The target was a polymerase beta nucleotidyltransferase domain-containing protein from Desulfosarcina.

Target sequence: MTDLQEKIGSYFKSREEVVAIYLYGSHASGKERHYSDVDVGIVLRHRFLQQAFELQSQYMTGLGRLLRKEVHTVVLNTAGELLLKQVFSKGIVICINDEDAFRRFRMNRYAMISDFGYYLKMTQSGFRRKIIEEGHHG

Starting minibinder sequence: MKELRKALFKLLDDLLEDLDNSPYADYVKEYKKEMKKIIRAHLKKMESWEDKDWIANMMSEAITEAVKEFKEIIEEAENN

The two are predicted to dock like this:
């Protein structure tokens, strides 16, 4: 774990509003240059999403001072498919403050990206109807 | 992707093994068939993704939770 990663992790550890933190972009892939921005993805706890803009701004300023680098922060809870694919496939998880919430976030976003969870849910609903509501089994 | 597909199919089969000889065996067989179709289709959609281990972990988690729900449906039917 690099010095950069440790500083980011310490900054976010034990924060009530933070579920998990990703580092992505050039610093996650090891292709950074001295002027490279630091790209940080934040998973927020649901009840703090209305504060996302303010929190994102605070993190950008606070991390920028701490790291002496330009920091770009993004709240992943409402991120689009393209960014989520980048973060999930090439990003590094820096800290996890809530394991269960993080697991649920990943499964929910996986379903959004690939429809996998949606089709599984449709299948369960179909079998519930066949087995329970029709009262017949084979 | 063939190796991942085989692993996920084995996971599904293993998770449902205890129901293969139950009164619901025909439903279980149909459920496995539908689930494997969905797994195959979505692995094809993600064929170009770089992190196969991440895909494996996420799909394994989703399959495990789906089977838990299916077993709850079976259990509910047994109690009614």
């Amino acid at each position: 774990m690099t010095d950069l990663q440790e500083k980011i992790g310490s900054y976010f550890k034990s924060r009530e509003e933070v579920v998990a933190i990703y580092l992505y972009g050039s610093h996650a892939s090891g292709k950074e240059r001295h002027y490279s921005d630091v790209d940080v993805g934040i998973v927020l706890r649901h009840r703090f999403l209305q504060q996302a803009f303010e929190l994102q701004s605070q993190y950008m300023t606070g991390l920028g001072r701490l790291l002496r680098k330009e920091v770009h922060t993004v709240v992943l809870n409402t991120a689009g498919e393209l960014l989520l694919k980048q973060v999930f496939s090439k990003g590094i998880v820096i800290c996890i403050n809530d394991e269960d919430a993080f697991r649920r976030f990943r499964m929910n976003r996986y379903a959004m990206i690939s429809d996998f969870g949606y089709y599984l849910k449709m299948t369960q609903s179909g079998f519930r109807r066949k087995i329970i509501e029709e009262g017949h089994h084979g | 992707m063939k190796e991942l597909r085989k692993a996920l199919f084995k996971l599904l089969d293993d998770l449902l093994e205890d129901l293969d000889n139950s009164p619901y065996a025909d439903y279980v067989k149909e459920y496995k068939k539908e689930m494997k179709k969905i797994i195959r289709a979505h692995l094809k959609k993600m064929e170009s993704w770089e992190d196969k281990d991440w895909i494996a972990n996420m799909m394994s988690e989703a399959i495990t939770e789906a089977v838990k729900e299916f077993k709850e449906i079976i259990e509910e039917a047994e109690n009614n």

The structures here were computed rather than measured, so take every effect on binding as a prediction.

## Variant 1: E30M, M58K, E61L

Let's begin with E30M, M58K and E61L, which together were predicted to be harmful. In the starting design, our baseline, E30 in helix 2 formed a salt bridge with the target's K130. In helix 3, M58 lay against target M107 and Y110, while E61 only grazed M107. The variant could not be placed reliably on the target, so we can neither compare contacts nor blame a single mutation.

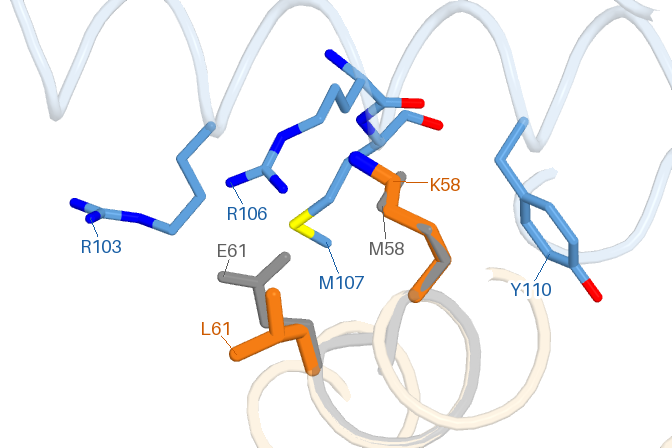
M58K and E61L laid onto the earlier pose near target M107 and Y110, with old side chains gray, new ones orange and target residues blue. Each close-up shows one of several predicted models, with close polar atoms joined by dashes; the description keeps to bonds found in a majority of the models.

## Variant 2: H42F, M46R, W54F

The combination of H42F, M46R and W54F was predicted to be helpful, and it became the baseline. The binder shifted on the target. In helix 2, F42 kept the histidine's contacts with target D115 and F116 but left Y119. R46, replacing a methionine that hardly reached the target, formed a salt bridge with D115.

In helix 3, W54 had rested on target Y110, whereas F54 settled among T78, L84, R109, M112 and I113, a largely nonpolar pocket well suited to a phenyl ring. The binder's D51 also paired with target R109. These mutations came together, so they share the credit.

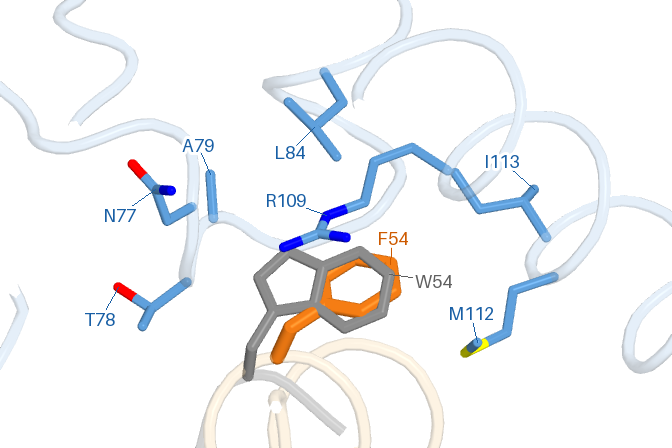
W54F near target T78, L84, R109, M112 and I113, with the old binder laid onto the new pose.

## Variant 3: F42L

Next came F42L, predicted to be very harmful. Leucine still touched target F116 but lost D115, and the binder's D53 and N57 both let go of target T78. Being hydrophobic was evidently not enough here. The broad, flat ring may have helped seat the whole binder.

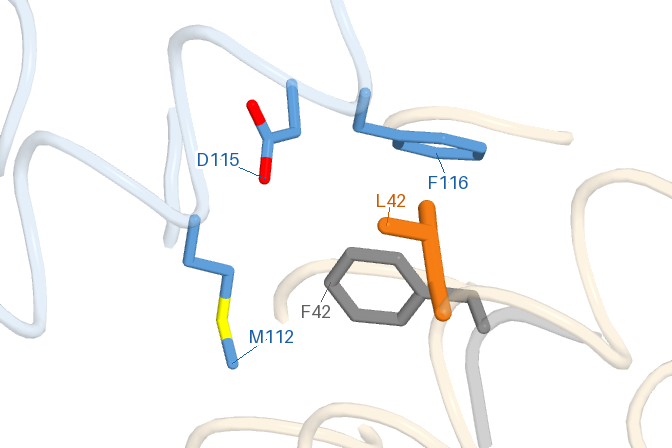
F42L beside target M112, D115 and F116.

## Variant 4: F54W

Restoring tryptophan with F54W was predicted to be harmful. It touched the same pocket residues as phenylalanine and even added a hydrogen bond to the backbone of target A79. But look at the neighbors: the binder's D53 and N57 lost target T78, and E61 lost its hydrogen bond to the target's L82 backbone. The larger ring probably fitted at their expense.

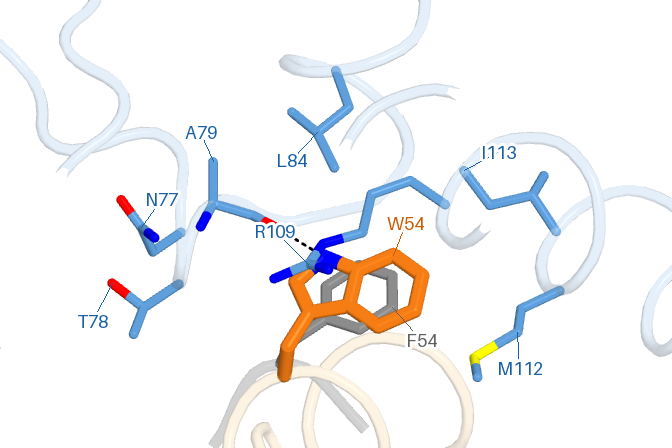
F54W among target T78, A79, L84, R109, M112 and I113.

## Variant 5: A62G

A62G, in helix 3, was predicted to be helpful and joined the baseline. Alanine had pressed against target F116, whereas glycine only brushed F116 and L120, and the binder's I63 lost its F116 contact too. These contacts don't explain the gain, particularly since glycine usually destabilizes a helix. Perhaps removing the methyl group relieved crowding.

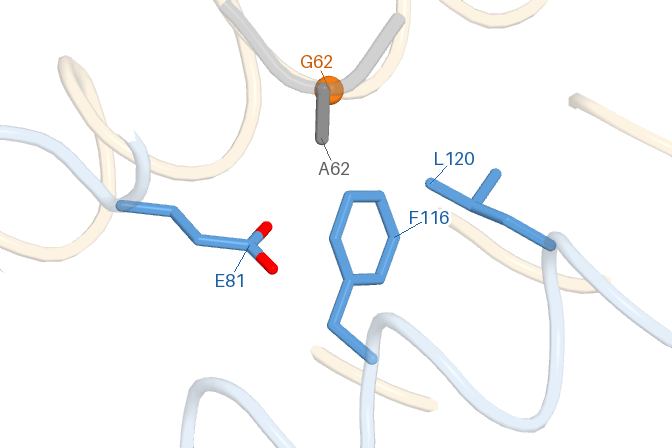
A62G near target E81, F116 and L120.

## Variant 6: M58Y

For M58Y, the predicted effect was harmful. In the baseline, this methionine lay across target M112 and F116. Tyrosine kept F116, reached M107, Y110 and A111, and hydrogen bonded to S114. However, the binder moved, separating its F42 from target D115 and its R46 from target M112. A rigid ring may not have fitted where the flexible methionine did.

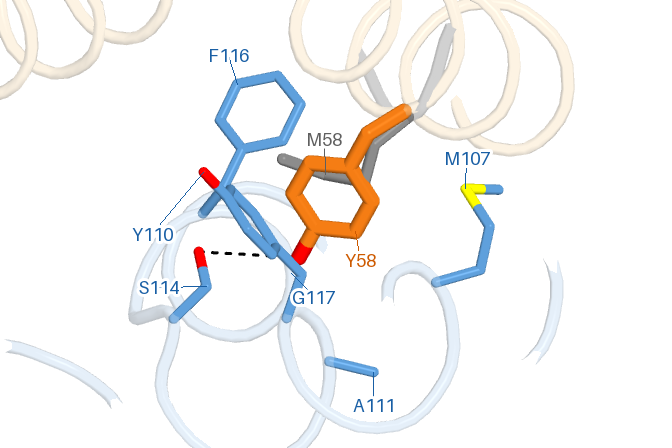
M58Y near target M107, Y110, A111, S114 and F116, with the old binder laid onto the new pose.

## Variant 7: K45A

K45A, in helix 2, was also predicted to be harmful. The lysine had only skimmed target Y119, and alanine made no lasting contact, so the interface offers little explanation. One possibility is that the positive charge was useful near the target's acidic D115, even without a salt bridge.

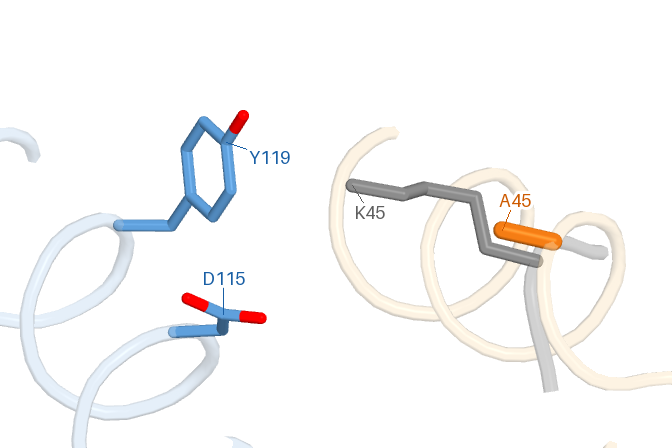
K45A near target D115 and Y119.

## Variant 8: Y27M, M58L, I73D

Taken together, Y27M, M58L and I73D were predicted to be harmful. In helix 2, Y27 had touched target I131, and methionine extended this to F127, K130 and E134. L58 kept target M112 and F116 and added E81 and I113.

Farther along helix 3, D73 formed a salt bridge with target R128 but gave up the isoleucine's contact with I132. The binder's E76 lost both R128 and I132. Putting a charge beside nonpolar residues may have been costly, though no variant tested that alone.

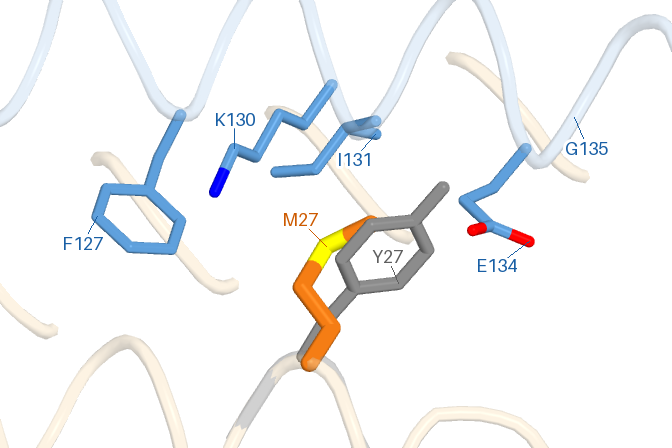
Y27M beside target F127, K130, I131 and E134.

## Variant 9: F54N

With F54N, the prediction was a very harmful change. Phenylalanine had nestled among target L84, R109, M112 and I113, but asparagine held on to none of them. The binder's R46, E50 and D53 lost contacts as well. A short, polar side chain presumably left the pocket unfilled and loosened this end of the interface.

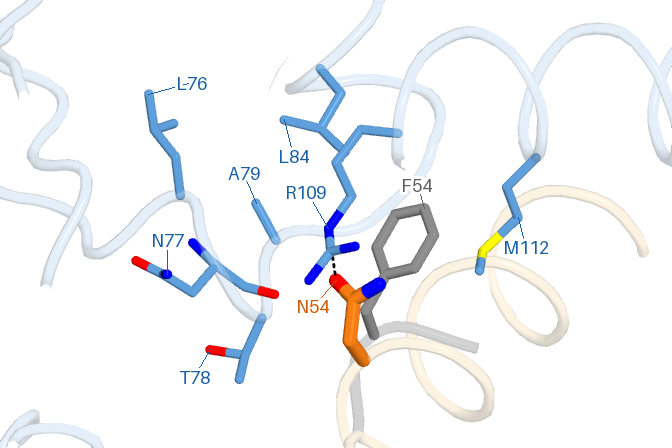
F54N near target T78, A79, L84, R109 and M112.

## Variant 10: D26G, F42H, I55V

The trio D26G, F42H and I55V was predicted to be harmful. Position 26, in helix 2, had no stable target contact before or after. F42 had touched target M112, D115, F116 and Y119, whereas histidine kept only F116 and hydrogen bonded to Y110. In helix 3, I55 had met target M112, but valine merely grazed Y110.

The binder shifted, and its R46 lost the salt bridge to target D115. This fitted a preference for phenylalanine at 42 without isolating it.

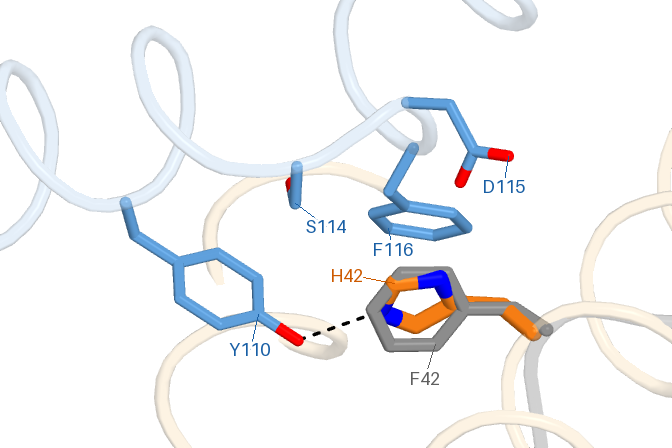
F42H near target Y110, S114, D115 and F116, with the old binder laid onto the new pose.

## Variant 11: Y31W

Y31W exchanged one aromatic residue for another in helix 2, and was predicted to be very harmful. Tyrosine had lain against target T123, Q124 and F127, with a hydrogen bond to Q124. Tryptophan lost that bond and the T123 contact, and the binder's E69 parted from Q124. The site seemed to need tyrosine's particular pairing of ring and hydroxyl.

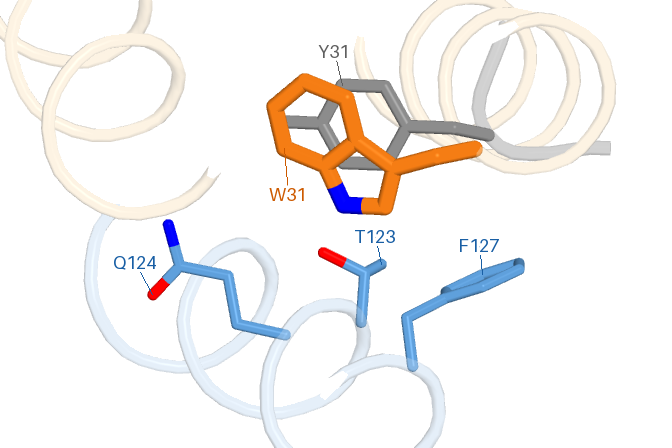
Y31W beside target T123, Q124 and F127.

## Variant 12: W49S

W49S, in the loop between helices 2 and 3, was predicted to be helpful and was carried into the baseline. Neither residue touched the target consistently, but the binder's F54 gained a contact with target T78. Any benefit was probably indirect, with a small polar residue letting the loop settle better than an idle tryptophan did.

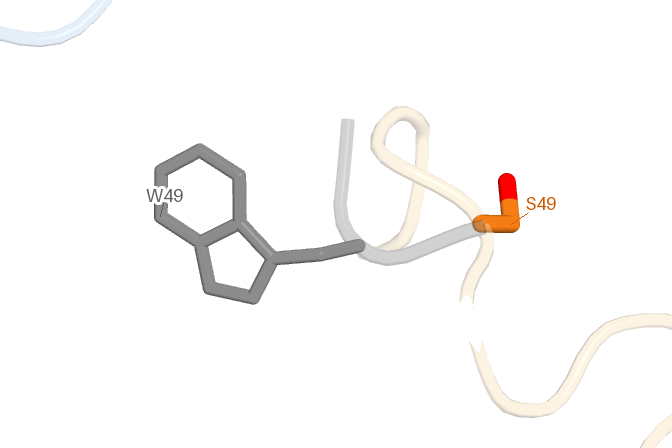
W49S, with no target residue close enough to draw.

## Variant 13: S48G

Next door in the loop, S48G was predicted to be harmless, with no clear gain either. Neither serine nor glycine engaged the target, so there was little to lose. The baseline kept its serine.

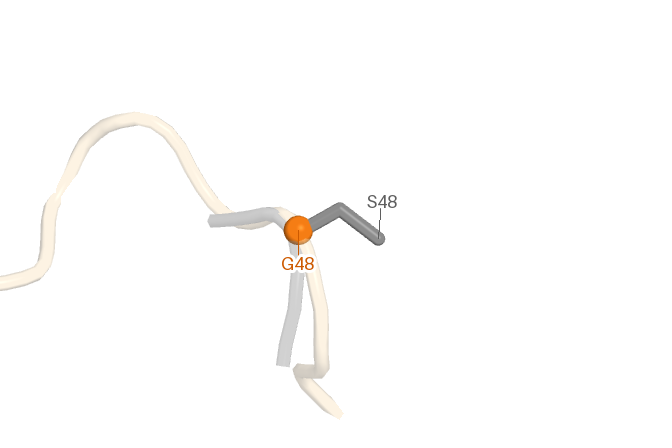
S48G, with no target residue near enough to show.

## Variant 14: R46N, E50R, I63L

R46N, E50R and I63L together were predicted to be harmless but no improvement, so the baseline stayed. Asparagine gave up the salt bridge to target D115 and just brushed M112. In the loop, R50 still touched the target's H46 but lacked the glutamate's hydrogen bond. In helix 3, L63 met target F116 more fully than isoleucine had. New nonpolar contacts may have offset the polar losses, or those bonds may have mattered little.

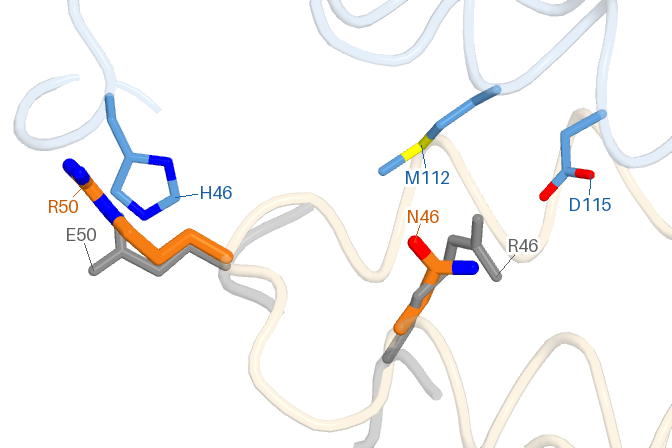
E50R and R46N near target H46, M112 and D115.

## Variant 15: F42Q, F54W, G62A

Combining F42Q, F54W and G62A was predicted to be very harmful. Glutamine kept target D115 and F116 and added a hydrogen bond to D115. W54 again bonded to the target's A79 backbone, and A62 regained contact with target F116. Notice that the contacts alone would have misled us. Earlier variants had already disfavored W54 and A62, and losing the ring at 42 may have added to the cost.

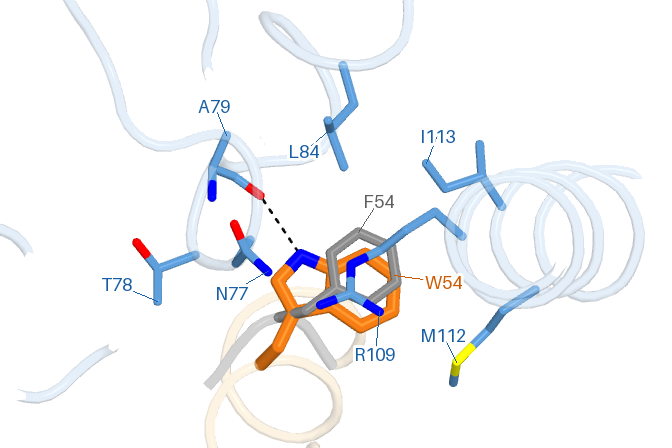
F54W surrounded by target T78, A79, L84, R109, M112 and I113.

## Variant 16: F42P

The prediction for F42P was very harmful. Proline lost the ring's contacts with target D115 and F116, and the binder's F54 slipped off target T78. Proline also lacks the backbone NH that a helix relies on, so it may have distorted helix 2.

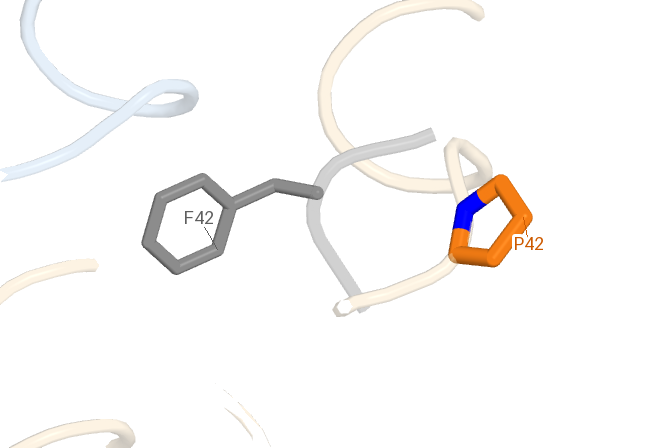
F42P, with the old binder laid onto the new pose and no target residue close enough to draw.

## Variant 17: D51Q

D51Q, in the loop, was predicted to be very harmful. Aspartate had formed a salt bridge with target R109, whereas neutral glutamine hydrogen bonded to N108 instead. The binder's F54 also lost target T78 and I113. Since R109 bordered the pocket, that charge pair probably helped keep the ring seated.

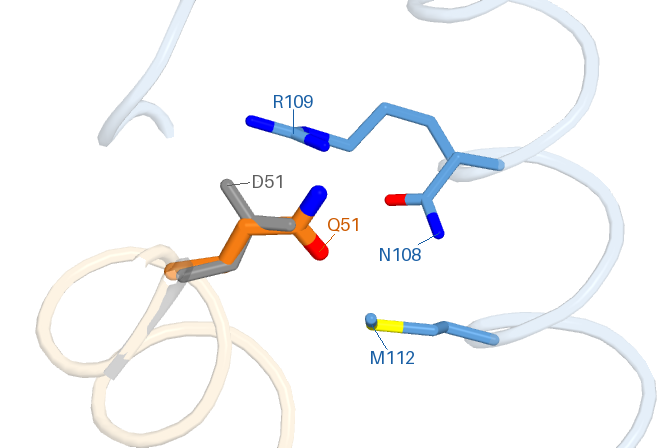
D51Q near target N108, R109 and M112.

## The resulting design

The best design overall was variant 12, carrying H42F, M46R, W49S, W54F and A62G. It was predicted to bind far better than the starting design, with a confidently modeled interface.

Final sequence: MKELRKALFKLLDDLLEDLDNSPYADYVKEYKKEMKKIIRAFLKKRESSEDKDFIANMMSEGITEAVKEFKEIIEEAENN

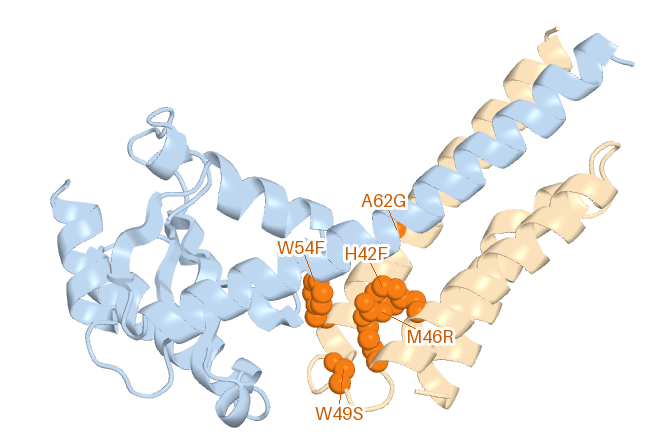
The whole final complex, with the target pale blue, the binder pale orange and side chains that differ from the start as orange spheres.

So what did this target want from a binder? The predictions favored well-fitted aromatic residues: F54 in the pocket around target L84, M112 and I113, F42 against target D115 and F116, and Y31 hydrogen bonded to target Q124. They also favored an acidic D51 facing target R109, a flexible M58 across target M112 and F116, and lysine over alanine at 45. Small residues did better at binder positions 49 and 62.

The binder's F70, I73 and I74 covered target I131, while its E30, R46 and E76 paired with target K130, D115 and R128, although none of these was tested alone. Losing the R46 bridge was tolerated in one combination.

The predictions argued against tryptophan at 31 or 54, tyrosine at 58, a small polar residue at 54, and giving up the ring at 42 or the charge at 51. Above all, they favored keeping the binder seated as a whole, since a new hydrogen bond often came with lost contacts nearby.